Mutating a nanobody against a Bacillaceae DNA-packaging protein

A surface that mixes charged and oily side chains poses a chemical problem: a binder has to cover the nonpolar parts while compensating the polar ones for the water they lose. The target here, a DNA-packaging protein from Bacillaceae, offers such a site, built largely from helices. The binder is a 120-residue nanobody with three binding loops, CDR1 to CDR3.

Target sequence: MLDLDRIKGHLRIPHNLEDTEIQDYLDFAKQDVIEAVFDSQDPNLDMPKLEEDKLYQRAVIMLTTYYYENRMAISEVSQHESPFSVTHAIQTLRAHRDRYLCD

Starting nanobody: QVQLQESGGGLVQPGGSLRLSCAASGSLSDLAYVGWYRQAPGKQREQVATIYLYGKTKYADSVKGRFTISRDNAKNTVYLQMNSLKPEDTAVYYCNARDIDAEYEDDDSWGQGTQVTVSS

All structures and effects here come from comparing computed interfaces, and none is measured. Numbering is sequential along each chain, and mutations are always in the binder. Each candidate is built from and compared with the baseline, the best design so far.

1. Problem: Is predicted binding to the target diminished in the Thr50Asp variant? Solution: No; it is enhanced. In CDR2, Thr50 only grazes the target's Arg12, whereas Asp50 rests against it and forms a salt bridge. Pairing a carboxylate with the positive guanidinium probably accounts for the gain. This candidate becomes the baseline.

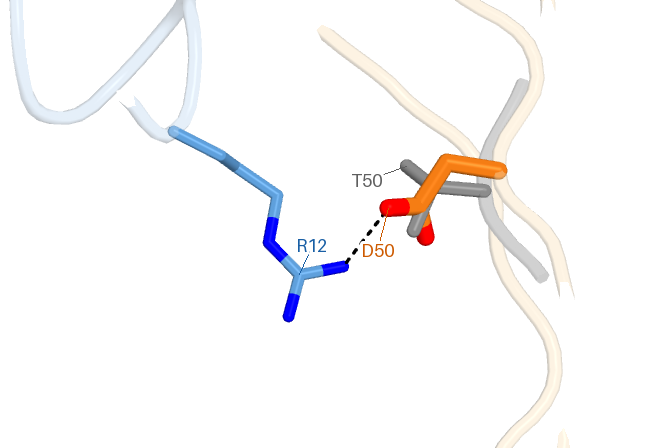
Thr50Asp beside target Arg12, with the old side chain gray, the new one orange and target residues blue. In every panel, a dashed line is a polar contact in that particular model; only those that persist from model to model count as bonds in the text.

2. Problem: Is the target expected to be bound less tightly after Tyr52His + Tyr54Arg + Ile100Leu + Asp101Glu? Solution: Yes, far less tightly. In the baseline, the CDR2 tyrosines cover target residues including Leu11, Met62 and Tyr66, while CDR3's Ile100 and Asp101 both engage target Arg58. The candidate cannot be placed reliably, so its contacts are unknown and no single mutation can be blamed.

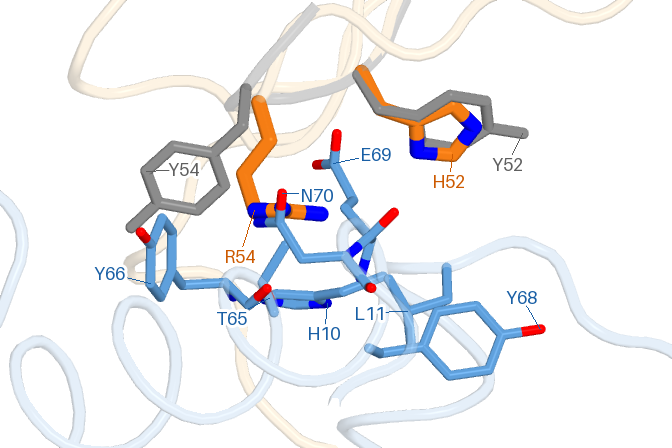
Tyr54Arg and Tyr52His laid onto the earlier design's pose, near target Leu11, Thr65, Tyr66 and Glu69.

3. Problem: What does Ala32Ser + Tyr52Arg + Gly55Val + Tyr104Arg do to predicted affinity? Solution: It lowers it sharply. Ser32 adds a hydrogen bond to target His10, and Arg52 and Val55 engage target Glu69, the arginine through a salt bridge. However, Arg104 gives up the tyrosine's contacts with target Asp5 and Arg6, and binder Asp30 loses its salt bridge to target Arg58. The losses apparently outweigh the gains.

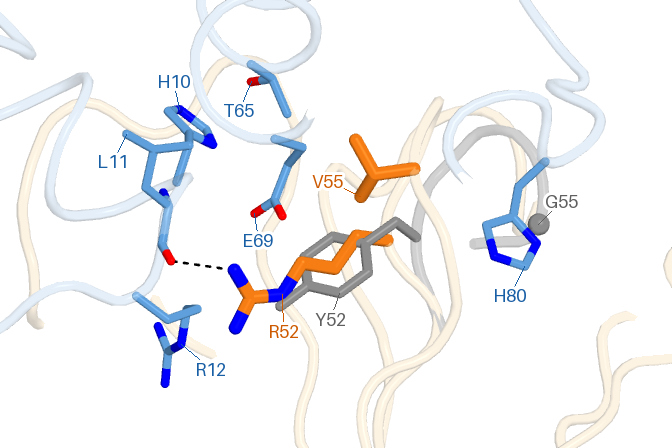
Tyr52Arg and Gly55Val near target Leu11, Arg12 and Glu69, with the old binder laid onto the new pose.

4. Problem: Is modelled binding diminished in the Tyr33Thr + Tyr52Ser + Tyr54Phe + Glu105Pro variant? Solution: No; it is enhanced. In CDR1, Thr33 replaces ring contacts with backbone and side-chain hydrogen bonds to target Arg12. Ser52 leaves target Leu11 and Arg12 to hydrogen-bond with Glu69. Phe54 loses the tyrosine's hydrogen bonds but still covers target Met62, Thr65, Tyr66 and Pro83, while position 105 stays out of contact. Smaller side chains may let polar groups meet, though the credit cannot be divided. All four mutations join Asp50 in the baseline.

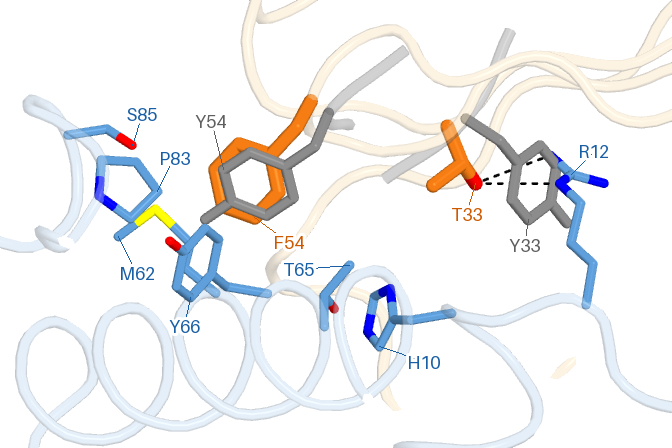
Tyr54Phe and Tyr33Thr with target His10, Arg12, Met62, Thr65, Tyr66 and Pro83.

5. Problem: Is the target predicted to be bound less tightly after Thr33Asp? Solution: Yes, much less tightly. Asp33 keeps the backbone hydrogen bond to target Arg12 and turns the side-chain one into a salt bridge. That looks favorable, so the contacts do not explain the drop. Perhaps a second carboxylate near Arg12, alongside binder Asp50, costs too much to strip of water.

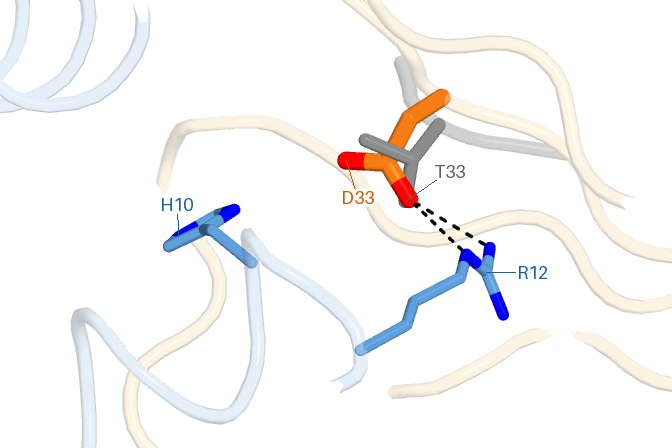
Thr33Asp beside target His10 and Arg12.

6. Problem: What does Leu31Ile + Leu53Phe + Phe54His + Glu103Leu do to expected affinity? Solution: It lowers it greatly. Baseline Leu31, Leu53 and Phe54 together cover the target surface around Met62 and Thr65, and Glu103 pairs with target Arg6. No dependable arrangement emerges for the candidate. Reshaping the nonpolar cluster and removing the acid are both plausible causes.

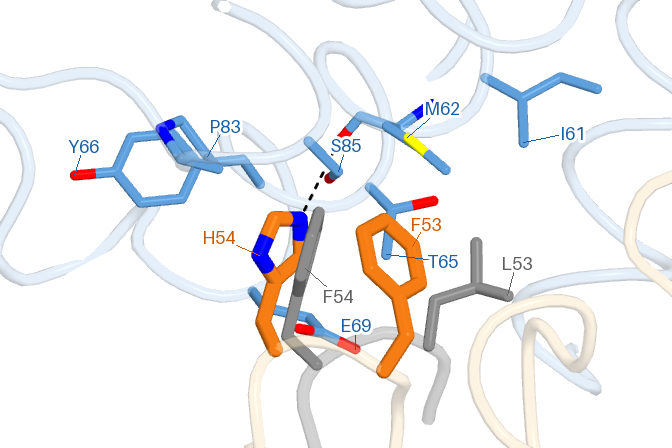
Phe54His and Leu53Phe near target Met62, Thr65, Tyr66 and Pro83.

7. Problem: Is computed binding diminished in the Val34Leu + Asn96Leu + Ala97Gly + Arg98Phe variant? Solution: Yes, severely. Leu96 cannot make the asparagine's hydrogen bond to target Arg12, and binder Thr33 loses its side-chain bond there too. Phe98 lies against Arg12 instead of target Gly9 and His10, and the faint contacts from positions 34 and 97 vanish. Nonpolar neighbors seem a poor substitute for Arg12's polar partners.

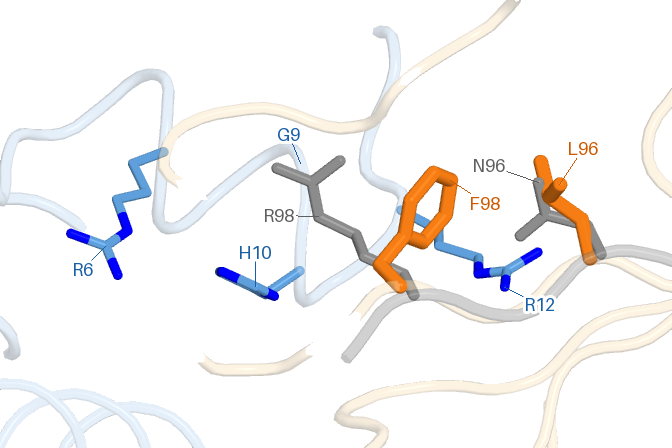
Arg98Phe and Asn96Leu near target Gly9, His10 and Arg12.

8. Problem: Is the target modelled as less tightly bound after Val34Pro + Phe54Ile + Ile100Leu + Asp101Gln? Solution: Yes, by a wide margin, and the candidate's position on the target is uncertain. The mutations remove the ring over target Met62 and Tyr66, reshape the side chain against target Ile61, and neutralize the partner of target Arg58. Proline may also disturb the backbone next to binder Thr33.

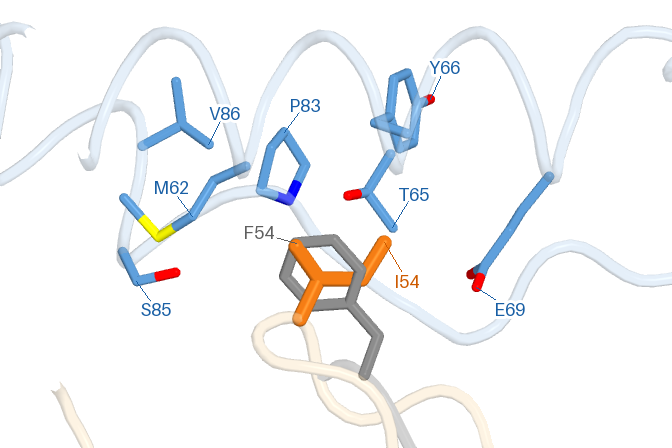
Phe54Ile near target Met62, Thr65, Tyr66 and Pro83.

9. Problem: What does Phe54Tyr + Lys56Phe + Arg98Gly + Asp99Glu do to predicted affinity? Solution: It lowers it steeply, leaving no trustworthy binding geometry. Phenylalanine cannot reproduce Lys56's side-chain hydrogen bond to the backbone of target Glu69, and glycine has no side chain to lay over target Gly9 and His10. Asp99 only skims His10, and earlier baselines accommodate Tyr54, so positions 56 and 98 are likelier suspects.

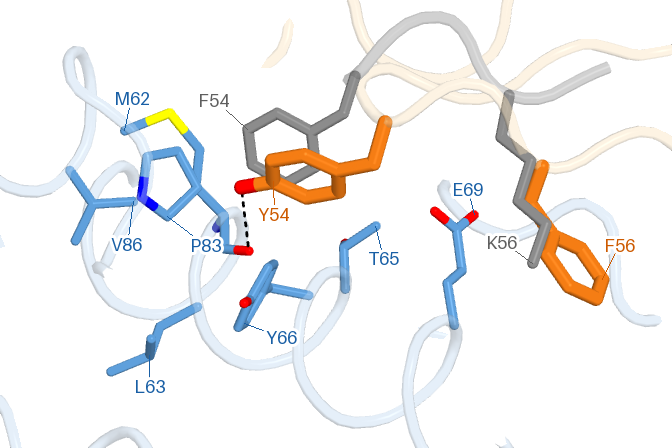
Phe54Tyr and Lys56Phe near target Met62, Thr65, Tyr66 and Glu69.

10. Problem: Is expected binding diminished in the Phe54Leu + Ile100Val + Asp101Pro + Ala102Ser variant? Solution: Yes, greatly. Leu54 retains target Thr65 and Tyr66 but loses Met62 and Pro83, and Val100 also loses Met62. Pro101 touches target Arg58 without a salt bridge, and positions 100 and 102 both lose their backbone hydrogen bonds to target His10. Thinner coverage and weaker CDR3 anchoring probably add up.

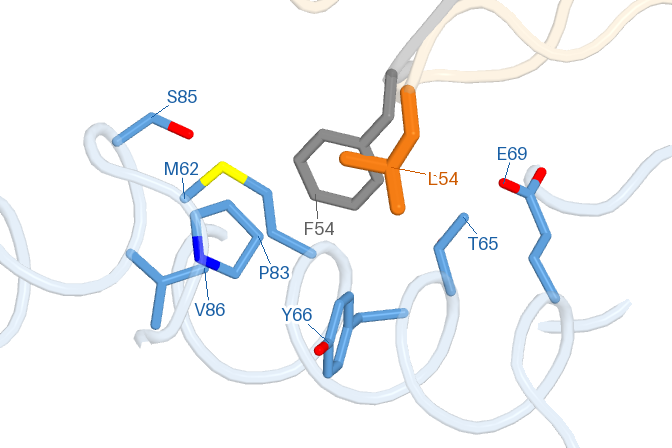
Phe54Leu with target Met62, Thr65, Tyr66 and Pro83.

11. Problem: Is the target expected to be bound less tightly after Asp50Thr + Ser52Tyr + Lys56Gly + Arg98Ile? Solution: Yes, far less tightly. Tyr52 spreads over target Leu11, Thr65, Tyr68 and Glu69, and Gly56 bonds to Glu69 through its backbone. Thr50 and Ile98 touch target Arg12, but the acid beside it is gone, as are its hydrogen bonds with binder Thr33. Broader contact apparently fails to repay those polar losses.

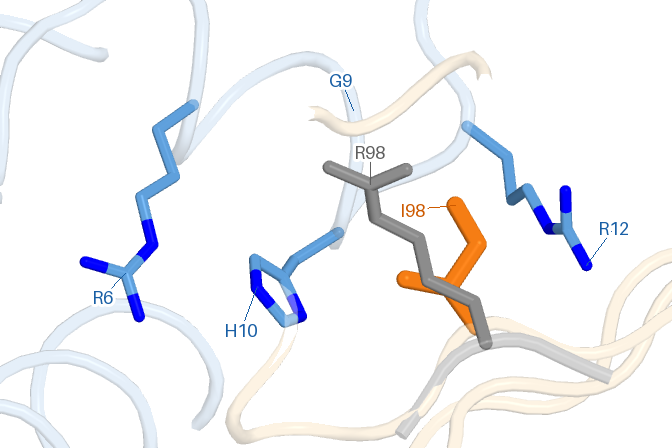
Arg98Ile near target Arg6, Gly9, His10 and Arg12.

12. Problem: What does Thr33Phe + Ser52Tyr + Phe54Tyr + Glu103Asp do to modelled affinity? Solution: It lowers it. The restored tyrosines hydrogen-bond to the backbone of target Leu11 and Met62, and Asp103 forms salt bridges with target Arg6 and Lys54. But Phe33 merely leans on target His10 and Arg12, without threonine's hydrogen bonds, and position 52 no longer bonds to target Glu69. This supports the inference that small polar residues suit 33 and 52 as a pair.

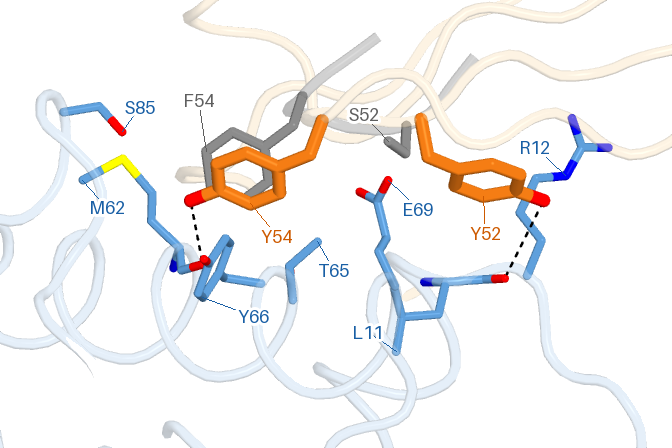
Phe54Tyr and Ser52Tyr near target Leu11, Arg12, Met62, Tyr66 and Glu69.

13. Problem: Is predicted binding diminished in the Asp101Asn variant? Solution: Yes, drastically. The salt bridge from CDR3 to target Arg58 disappears, and Asn101 only brushes target Arg6 and Arg58. Binder Arg98 also comes close to the like-charged target Arg12. Because asparagine nearly matches aspartate in shape, this lone mutation points to the negative charge as what matters.

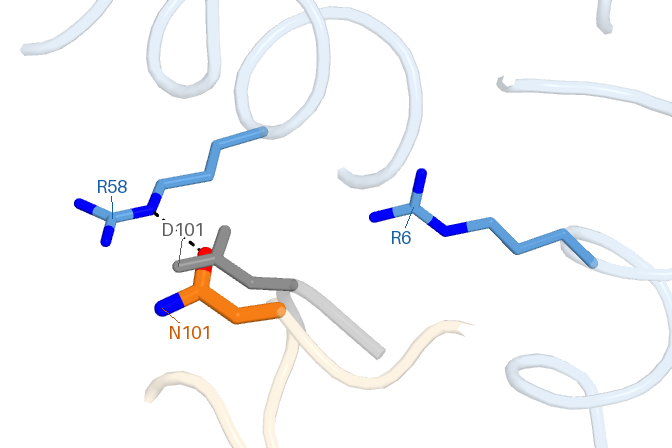
Asp101Asn with target Arg6 and Arg58.

14. Problem: Is the target computed to be bound less tightly after Arg98Lys? Solution: Yes, less tightly. Lys98 still contacts target Gly9 and His10, but also brings its positive charge against target Arg12. Binder Asp108 gains a salt bridge to Arg12, apparently not enough to offset the repulsion or the loss of arginine's flat guanidinium.

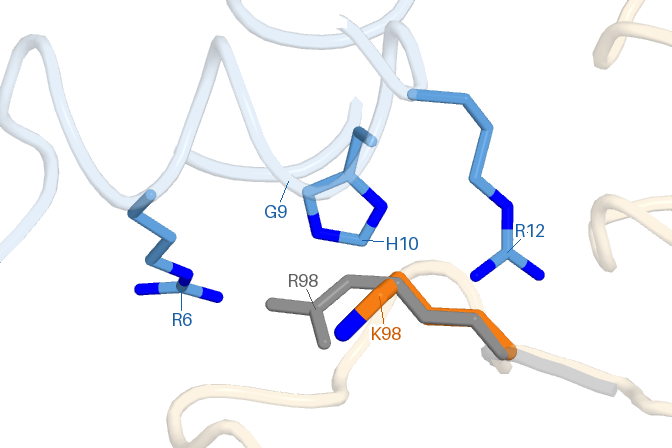
Arg98Lys beside target Gly9, His10 and Arg12.

15. Problem: What does Asp50Asn + Ser52Gly + Phe54Ser + Asn96Gly do to expected affinity? Solution: It lowers it markedly. Asn50 and Gly96 hardly reach target Arg12, and Gly52 loses the hydrogen bond to target Glu69. Ser54 bonds to target Glu69 and Asn70 but abandons the patch around Met62 and Tyr66. The smaller side chains probably leave too much of the site uncovered.

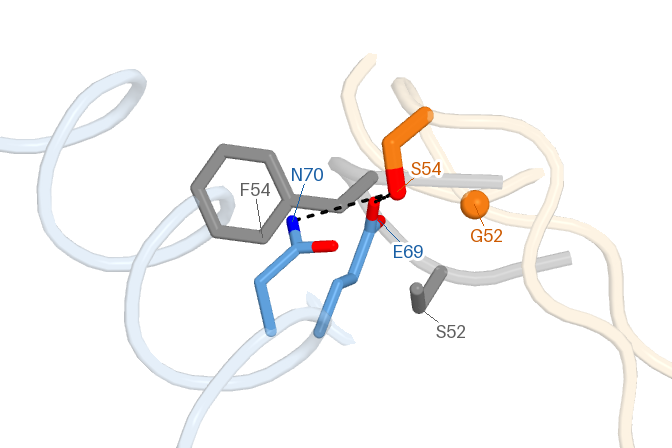
Phe54Ser and Ser52Gly near target Glu69 and Asn70, with the old binder laid onto the new pose.

16. Problem: Is modelled binding diminished in the Ser52Thr + Leu53Ser + Arg98Ser + Asp101Tyr variant? Solution: Yes, heavily, and the complex is too uncertain to read contacts from. The serines shorten side chains that cover target Thr65, Gly9 and His10, while Thr52 adds bulk beside target Glu69. Tyr101 removes the charge facing target Arg58, which candidate 13 suggests could be very costly by itself.

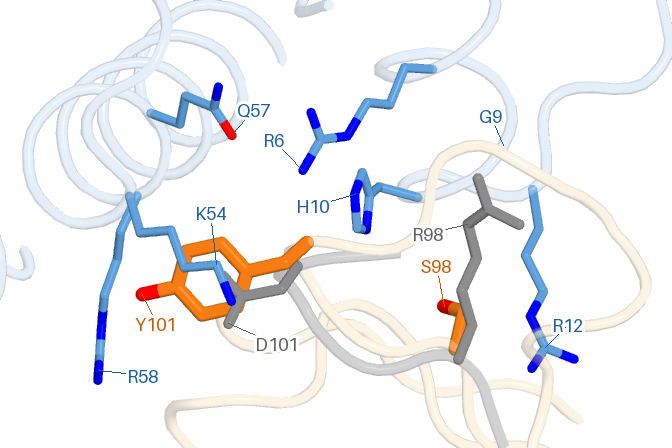
Asp101Tyr and Arg98Ser near target Gly9, His10, Arg12 and Arg58.

17. Problem: Is the target predicted to be bound less tightly after Ile100Val? Solution: Yes, less tightly. Val100 keeps the backbone hydrogen bond to target His10 and the contacts with target Arg58 and Ile61, but no longer reaches Met62. Isoleucine's extra carbon probably completes the nonpolar fit.

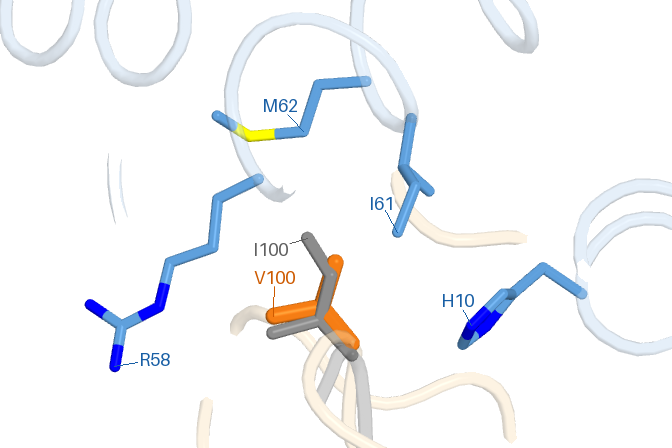
Ile100Val with target His10, Arg58, Ile61 and Met62.

The best design overall is candidate 4, carrying Tyr33Thr + Thr50Asp + Tyr52Ser + Tyr54Phe + Glu105Pro. It is predicted to bind far better than the starting nanobody, with moderate confidence in the modelled interface.

Final nanobody: QVQLQESGGGLVQPGGSLRLSCAASGSLSDLATVGWYRQAPGKQREQVADISLFGKTKYADSVKGRFTISRDNAKNTVYLQMNSLKPEDTAVYYCNARDIDAEYPDDDSWGQGTQVTVSS

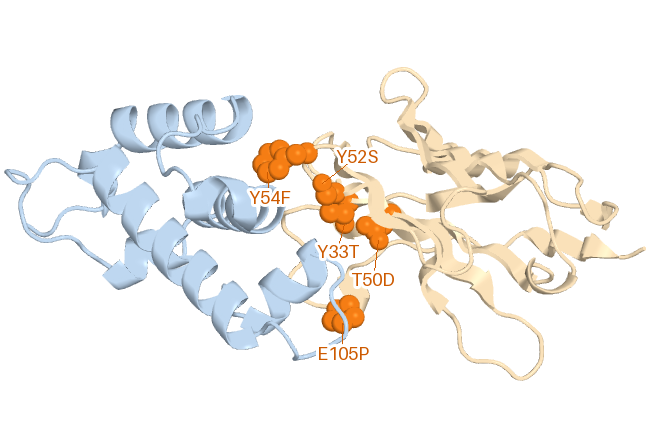
The whole final complex, with the target pale blue, the binder pale orange and side chains that differ from the start as orange spheres.

What does this target want from a binder? The predictions favor polar partners for its arginines: Asp101 for target Arg58, Glu103 for target Arg6, and Asp50 with the neutral hydrogen-bonding Thr33, Tyr37 and Asn96 around target Arg12. They favor nonpolar cover over target Ile61, Met62, Thr65, Tyr66 and Pro83, supplied by binder Leu31, Leu53, Ile100 and an aromatic ring at 54. Binder Ser52 and Lys56 hold target Glu69, while binder Arg98 and the backbone of CDR3 hold target His10.

Single mutations give the firmest advice: the predictions favor aspartate at binder positions 50 and 101, and disfavor aspartate at 33, lysine at 98 and valine at 100. Combined mutations suggest, less directly, avoiding the loss of the ring at 54 or of the hydrogen bonds to target Arg12. An added salt bridge does not by itself ensure tighter predicted binding.